A histidine, set between a tyrosine and a pair of leucines where a helix gave way to a loop, was the most distinctive residue of this site on dUTPase from Bacillales. The rest of the site was mainly helical, with leucines and valines alongside a few polar and acidic side chains.

The target sequence was: MGISNLFEKQRPLDAEITGKHPVQPGEDRLKKKMLALGVELGECANEQRSWKFWSTDQEPRTEVRESIIGHEEYSEVFDSYEIKNPLLEEFVDILHFVLSIGNDLNFKEYHLLGNYFRGQLTDGEPDVTDAFLVVNEQLALLSKTYRMQGIKGDVALTVYYALLLESFLELGNVLGFKEEQIVEAYQSKNQINWERQESGY

The starting design, a helical minibinder of 82 residues, was: FKKALLRKAAGVGVVAVVDYGRENNITEEVTDADVERIVDRVIAEMKRQFPEHARFIGSPAYRDAVRHYVRVIAQRYLESLQ

Modelled complex:
């Protein structure tokens, strides 16, 4: 499974962040990652937009031109635009925290849980707003369990993490993303972030 | 509703595995027979909580899904004892 391989790709990224920003005495970084996941979920919903019942602008932002060379006028002269998918980019931002949290919990059970449910149990028509709310619900259950009992010996955390992961992947499906598309965007975003850090930008 | 019922069964399964493990002094392995007894408890509790979905909860497909959750939970339970 392509996404299951991303847990290993996430490990060195997390290690580099920890090297540059060491965990402080008394810091609960796992709890902060759960909060960050919630923030990114909201940002993804902001790009999806269909729930903004007060707005005439309710279409998902999936195609935006961006200058490859960083200068709009210069890019028009040299025809150097690229197409960005802001919704997919925000979805991948959530994925980074999903993977990082799973690694903190030593999650190994993805292939047993995810594959079993996809072919045998279906609900009716997917509702995109419900899909966001279900991810939020699973995040709340995971974070509540973690805050009540900590990380040690944790059967409940493994189960609630698996449910969070499955609801996140279902959100991706409801948003219209294929696994290959998600994997490519994840890898592309990591490469861009490394290049910008190297250049001092 | 089907995925929501499975998500609920996962939580019920955590309780069932832990209770069964303590009651039966499970320390090194959870046998296939143990798994089926735990699954029986989960199915019974789910039917109690959601009687309007009892036919689906009693289906072989739902039971198979619950069994997979129980096996994952039981494996992690054994690891927690070390």
């Amino acid at each position: 499974m392509g996404i299951s391989n991303l847990f290993e790709k996430q490990r060195p990224l997390d290690a580099e962040i920890t090297g540059k920003h060491p965990v402080q005495p008394g810091e609960d970084r796992l709890k902060k990652k759960m909060l960050a996941l919630g923030v990114e979920l909201g940002e993804c919903a902001n790009e999806q937009r269909s729930w903004k019942f007060w707005s005439t602008d309710q279409e998902p932002r999936t195609e935006v031109r961006e200058s490859i060379i960083g200068h709009e006028e210069y890019s028009e002269v040299f025809d150097s635009y690229e197409i960005k998918n802001p919704l997919l980019e925000e979805f991948v931002d959530i994925l980074h925290f999903v993977l990082s949290i799973g690694n903190d919990l030593n999650f190994k059970e993805y292939h047993l849980l995810g594959n079993y449910f996809r072919g045998q149990l279906t609900d009716g028509e997917p509702d995109v707003t419900d899909a966001f709310l279900v991810v939020n619900e699973q995040l709340a259950l995971l974070s509540k369990t973690y805050r009540m009992q900590g990380i040690k010996g944790d059967v409940a955390l493994t189960v609630y993490y698996a449910l969070l992961l499955e609801s996140f992947l279902e959100l991706g499906n409801v948003l219209g993303f294929k696994e290959e598309q998600i994997v490519e965007a994840y890898q592309s975003k990591n490469q861009i972030n490394w290049e910008r850090q190297e250049s001092g930008y | 509703f089907k995925k929501a019922l499975l998500r609920k069964a996962a939580g019920v399964g955590v309780v069932a595995v832990v209770d069964y493990g303590r009651e039966n002094n499970i320390t090194e392995e959870v046998t296939d027979a143990d798994v089926e007894r735990i699954v029986d408890r989960v199915i019974a509790e789910m039917k109690r909580q959601f009687p309007e979905h009892a036919r689906f909860i009693g289906s072989p497909a739902y039971r198979d899904a619950v069994r997979h959750y129980v096996r994952v939970i039981a494996q992690r339970y054994l690891e927690s004892l070390q």

None of these binders was made or assayed, so every structure and binding effect here is a prediction. The calculation could not place the starting design on the target with confidence. That design served as the initial running best, and each variant was built on the running best and compared with it.

Swapping Ala10 to Phe, in the binder's first helix, was disfavored by the calculation. A methyl group became a large aromatic ring, which can bury much more surface but needs room to do so. Neither version had a dependable placement on the target, so no particular contact could be blamed, and the alanine stayed.

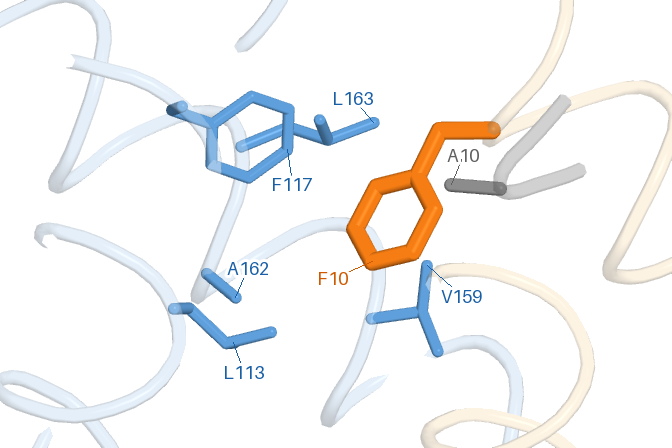
Ala10 to Phe near target Leu113, Phe117, Val159 and Leu163, with the old side chain in gray, the new one in orange and target residues in blue. Dashes in these pictures mark polar contacts in a single prediction; a bond that most other predictions lack is treated as absent in the text.

The calculation disfavored Leu6 to Lys, a turn earlier on the same binder helix. This swap put a flexible, positively charged side chain in place of a hydrophobic one. Losing nonpolar surface may have mattered, but the binder's position was uncertain both before and after, which left that idea unconfirmed.

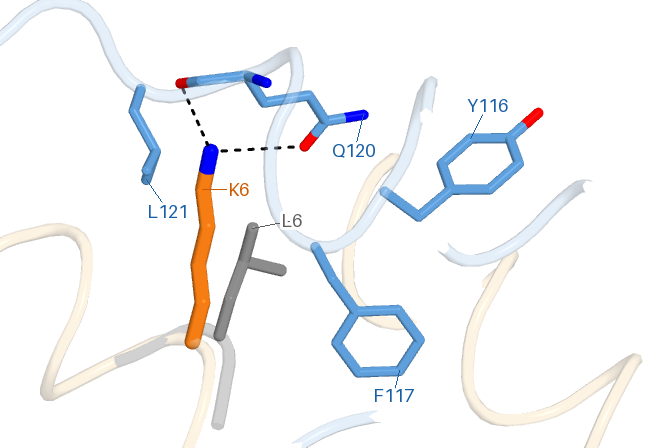
Leu6 to Lys on the binder, shown with target Tyr116, Phe117, Gln120 and Leu121.

Arg76 to Asn, in the binder's fourth helix, was disfavored relative to the running best. Asparagine is short, neutral and polar, and it suits a helix less well than arginine does. With no reliable model of either complex, an effect on the helix could not be separated from an effect at the interface.

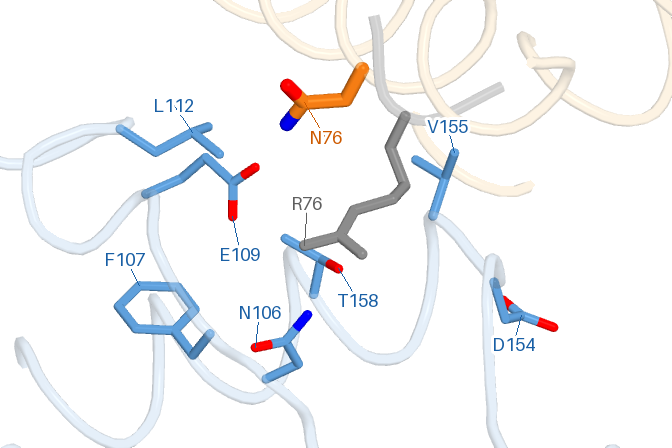
Arg76 to Asn on the binder, with target residues including Glu109, Leu112, Asp154, Val155 and Thr158.

A variant carrying Ala10 to Ile in the binder's first helix came out disfavored. Its docking was as unsettled as that of the starting design. Since isoleucine and phenylalanine both fared worse than alanine, a reasonable inference was that this position preferred a small side chain that readily forms a helix.

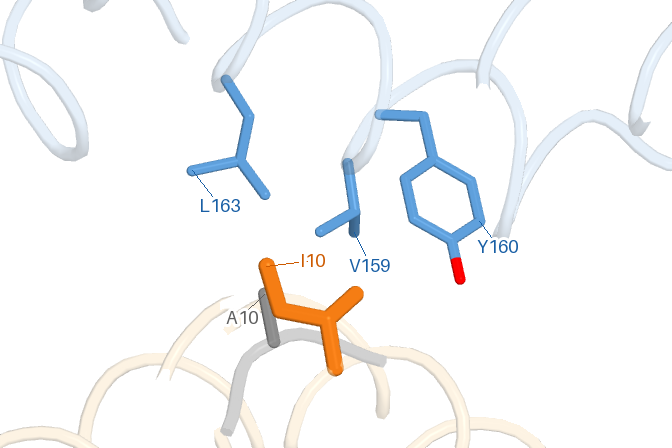
Ala10 to Ile on the binder, beside target Val159, Tyr160 and Leu163.

Lys2 to His, near the beginning of the binder's first helix, left the prediction essentially unchanged. Trading a charged amine for a mostly neutral ring did not give the binder a definite place on the target, so there were no trustworthy contacts to compare. The running best kept its lysine.

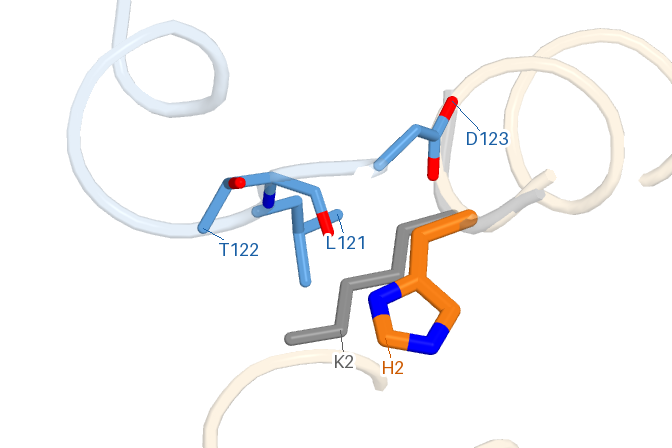
Lys2 to His on the binder, alongside target Leu121, Thr122 and Asp123.

In the binder's fourth helix, Asp64 to Leu was disfavored by the calculation. Leucine generally supports a helix better than aspartate, but the swap also removed a charge and added a greasy side chain that would need somewhere to bury. Both complexes were too uncertain for their contacts to explain the result.

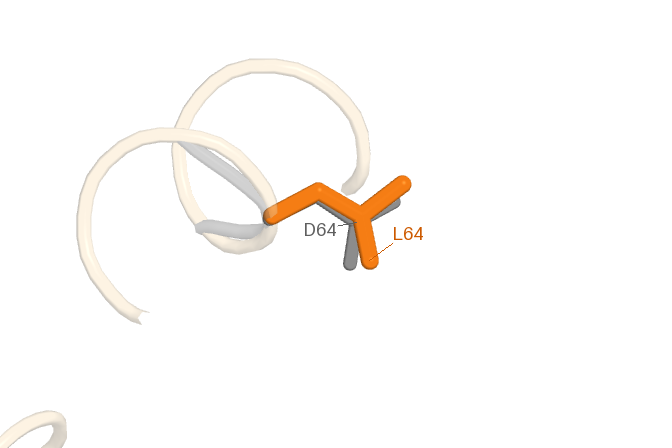
Asp64 to Leu, with the old binder superimposed on the new pose and no target residue near enough to draw.

The calculation also disfavored Val72 to Glu, farther along that binder helix. A compact hydrophobic side chain became a carboxylate, which is costly to take out of water unless it finds a polar partner. That cost was only a possible cause, because the binding arrangement remained unresolved with either residue. The starting design was still the running best.

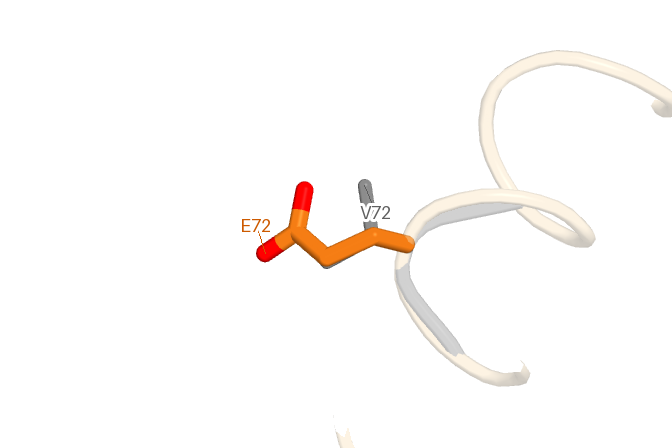
Val72 to Glu, shown by overlaying the old binder on the new pose, with no target residue within drawing range.

Gly11 to Gln, in the binder's first helix, was strongly favored by the calculation. The glycine version had lacked a settled position, whereas this variant docked in a defined way, with Gln11 resting against target Leu141 and Tyr160. Glycine has no side chain to offer such a surface, and its flexibility tends to weaken helices. Glutamine has methylene groups and a flat amide that can lie against aliphatic and aromatic neighbors. The gain therefore plausibly came from added packing, a steadier helix or both. This variant became the running best, and Gln11 was carried forward.

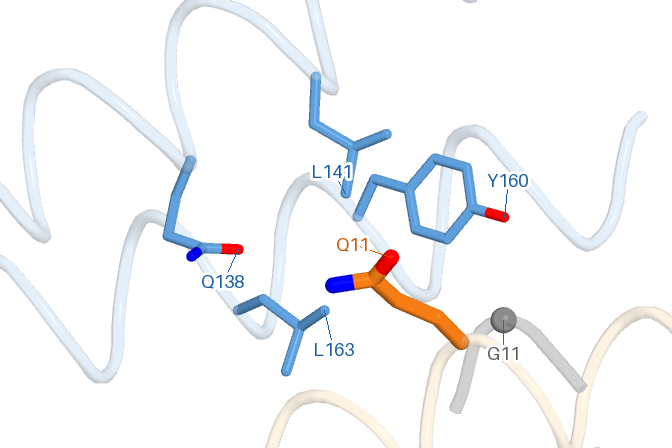
Gly11 to Gln on the binder, with target Gln138, Leu141, Tyr160 and Leu163.

Against that new running best, Arg7 to His in the binder's first helix was heavily disfavored. The arginine had lain against target Val134 and Leu163, while the histidine only grazed those residues, along with target Gln138 and Glu166. Contacts also disappeared elsewhere. The backbone of binder Phe1 lost its hydrogen bond to target Asp123, binder Lys3 came away from target Thr122, and binder His68 lost its hydrogen bond to the backbone of target His111. Arginine's long stem had apparently served as a hydrophobic contact, and the shorter ring may have been unable to hold the binder in the same position.

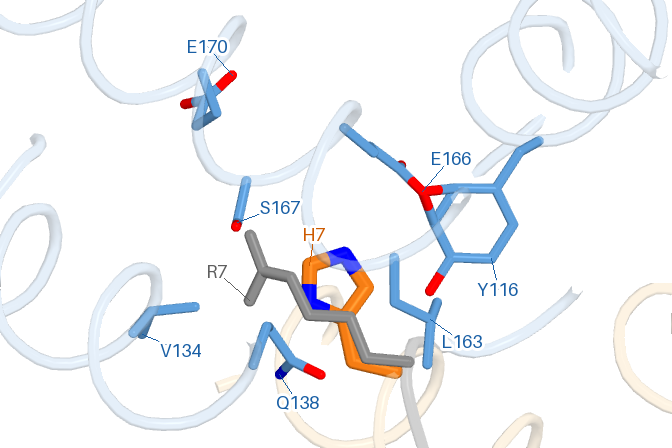
Arg7 to His on the binder, among target residues including Val134, Gln138, Leu163 and Glu166.

The swap of Ile73 to Trp, in the binder's fourth helix, was disfavored by a wide margin. Isoleucine had nestled against target Val159, a good match between branched aliphatic side chains. With tryptophan there, the calculation could no longer place the binder reliably. The indole was probably too bulky for the space between the helices, although the uncertain model could not establish a specific clash.

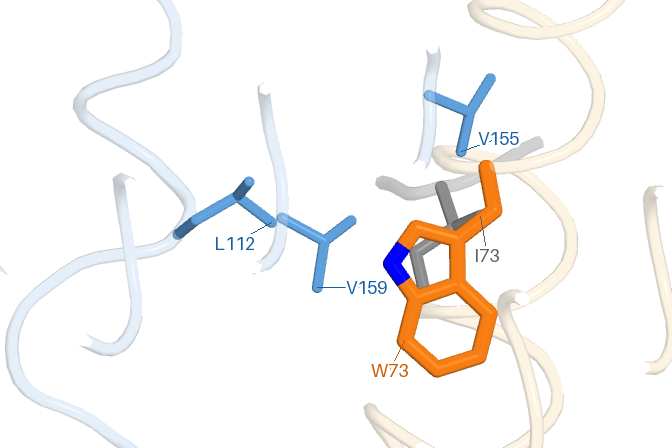
Ile73 to Trp on the binder, near target Leu112, Val155 and Val159.

Ala65 to Trp, on the same binder helix, was strongly disfavored. Alanine had made contact with target Tyr116, and tryptophan kept that contact while also reaching target Phe117. Elsewhere, the backbone of binder Lys2 gained a hydrogen bond to target Asp123, and binder Lys3 lost its packing against target Thr122. These changes did not readily explain so large a setback. The small alanine may have allowed a closer fit, but in any case, reaching more of the target's aromatic surface did not improve predicted binding.

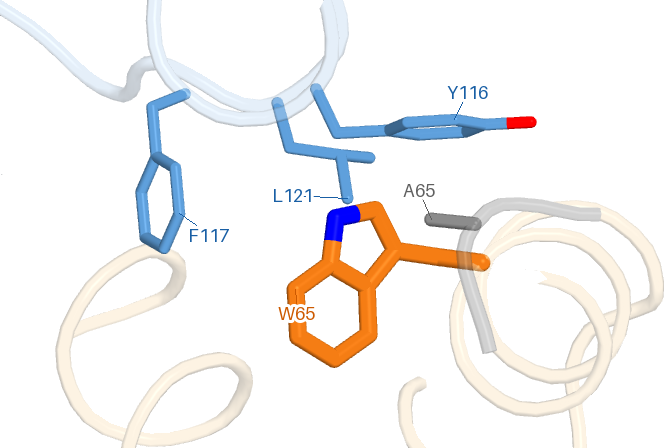
Ala65 to Trp on the binder, beside target Tyr116, Phe117 and Leu121.

The calculation sharply disfavored Ile73 to Met in the binder's fourth helix. Methionine preserved the contact with target Val159 and extended to target Val155. Binder Tyr69 also met target Phe117, but the hydrogen bond from binder His68 to the backbone of target His111 was lost. Taken with the tryptophan result, this suggested that hydrophobicity alone was not enough at position 73. Isoleucine's compact, branched shape seemed to seat the helix in a way that neither a large ring nor a flexible chain reproduced.

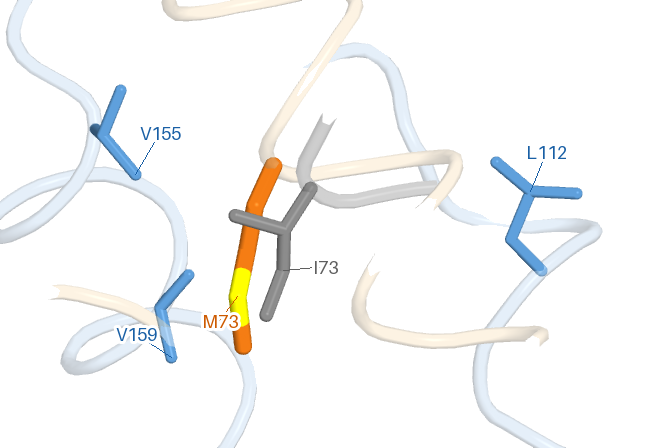
Ile73 to Met on the binder, shown with target Leu112, Val155 and Val159.

Arg7 to Lys, back in the binder's first helix, proved strongly disfavored. The positive charge was conserved, yet a complex in which arginine had leaned on target Val134 and Leu163 gave way to one with no dependable arrangement. As neither lysine nor histidine could stand in, the position likely depended on arginine's particular combination of reach and a broad, flat guanidinium group. The running best remained the design with Gln11 as its only swap.

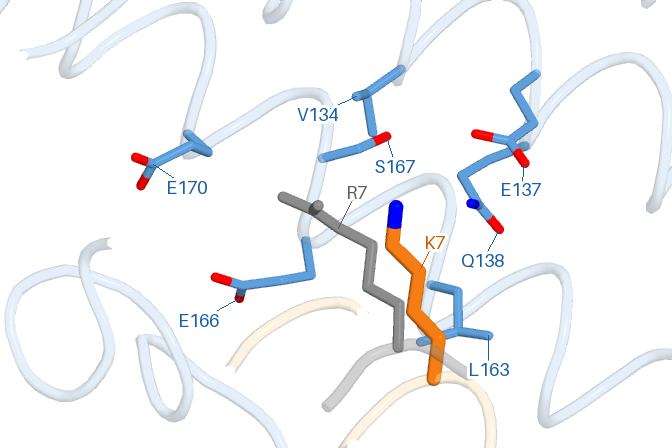
Arg7 to Lys on the binder, with target residues including Val134, Glu137, Leu163, Glu166 and Glu170.

Swapping Arg76 to Ile, in the binder's fourth helix, was favored by a wide margin. Arginine had rested on target Val155 and Thr158 and formed a hydrogen bond with the threonine. Isoleucine gave up that bond, stayed against both residues and added contact with target His111. A branched hydrocarbon plausibly suited this patch, which offered a valine, a threonine's methyl group and a histidine ring. Asparagine's earlier result hinted that shortening the side chain and removing its charge were not sufficient, although that swap had been tried without Gln11.

The surrounding interface shifted too. Binder Val18 came into contact with target Val155, while binder Leu6 parted from target Leu121. Binder His68 moved its hydrogen bond from the backbone of target His111 to that of target Leu113, and binder Val72 exchanged target Leu112 for Leu113. Some of the benefit may thus have come from a broader reseating of the binder. This variant became the running best, carrying both Gln11 and Ile76.

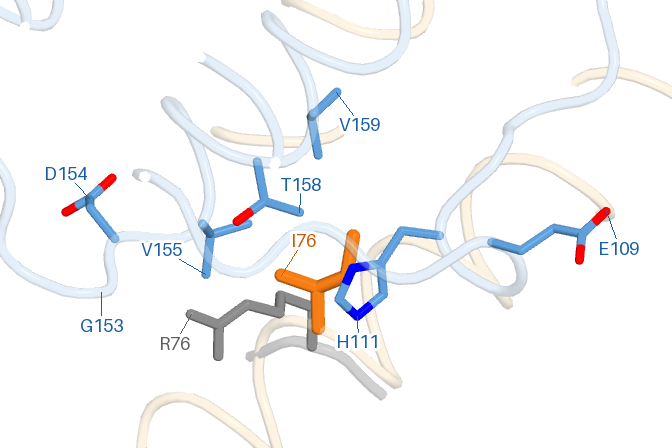
Arg76 to Ile on the binder, among target residues including His111, Val155, Thr158 and Val159.

Phe56 to Leu, in the binder's third helix, made no appreciable difference to the calculation. Phenylalanine had no lasting contact with the target, and leucine merely brushed target Leu121. The position appeared to lie at the margin of the interface, where either hydrophobic residue was tolerated. The swap was not carried forward.

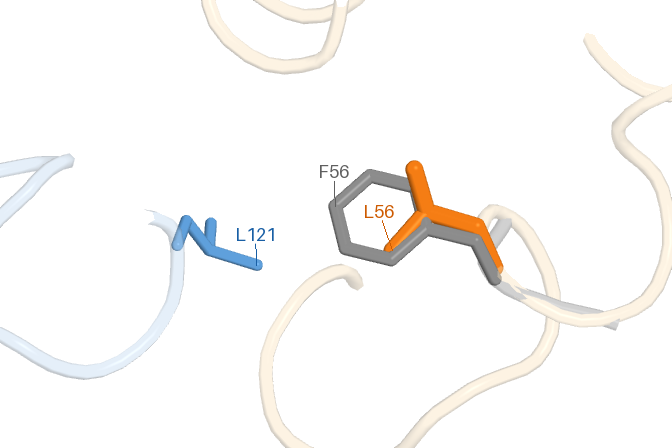
Phe56 to Leu on the binder, near target Leu121.

The best design overall combined Gly11 to Gln with Arg76 to Ile. The calculation strongly favored it over the starting design and modelled its interface with confidence.

Its sequence was: FKKALLRKAAQVGVVAVVDYGRENNITEEVTDADVERIVDRVIAEMKRQFPEHARFIGSPAYRDAVRHYVRVIAQIYLESLQ

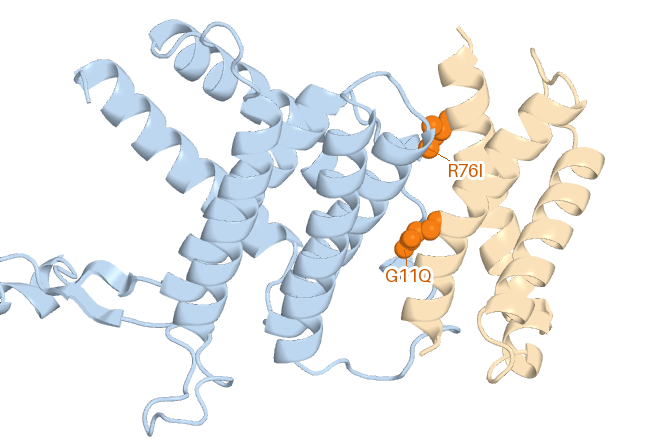
The whole final complex, with the target in pale blue, the binder in pale orange and the swapped side chains, Gln11 and Ile76, as orange spheres.

The predictions favored a binder that laid its first and fourth helices across the target's largely hydrophobic surface. On the first helix, the strongest evidence supported Gln11 against target Leu141 and Tyr160, and Arg7 against target Val134 and Leu163. Both were polar residues that appeared to be useful for their packing. Smaller nonpolar side chains continued that face, with binder Ala10 on target Leu163, Val14 on target Ala156 and Val159, and Val18 on target Val155. Binder Lys2 touched target Leu121, and binder Lys3 formed a salt bridge with target Glu170.

On the fourth helix, the predictions favored compact, branched hydrophobic residues: Val72 against target His111 and Leu113, Ile73 against target Val159, and Ile76 against target His111, Val155 and Thr158. Around them, binder Tyr69 lay on target Leu113 and binder His68 hydrogen-bonded to that leucine's backbone, while binder Glu79 hydrogen-bonded to target Tyr110 and His111. Binder positions 3, 14, 18, 68, 69 and 79 were never varied, so their roles rested on the final model alone.

The swaps most clearly to be avoided, according to the predictions, were histidine or lysine at binder position 7, tryptophan at 65, and tryptophan or methionine at 73. Larger residues at 10, lysine at 6, leucine at 64, glutamate at 72 and asparagine at 76 were also disfavored, though they were tried only while the binder's placement was uncertain. Across this site, predicted binding favored side chains whose shape matched the nonpolar surface, and extra bulk was no substitute for that fit.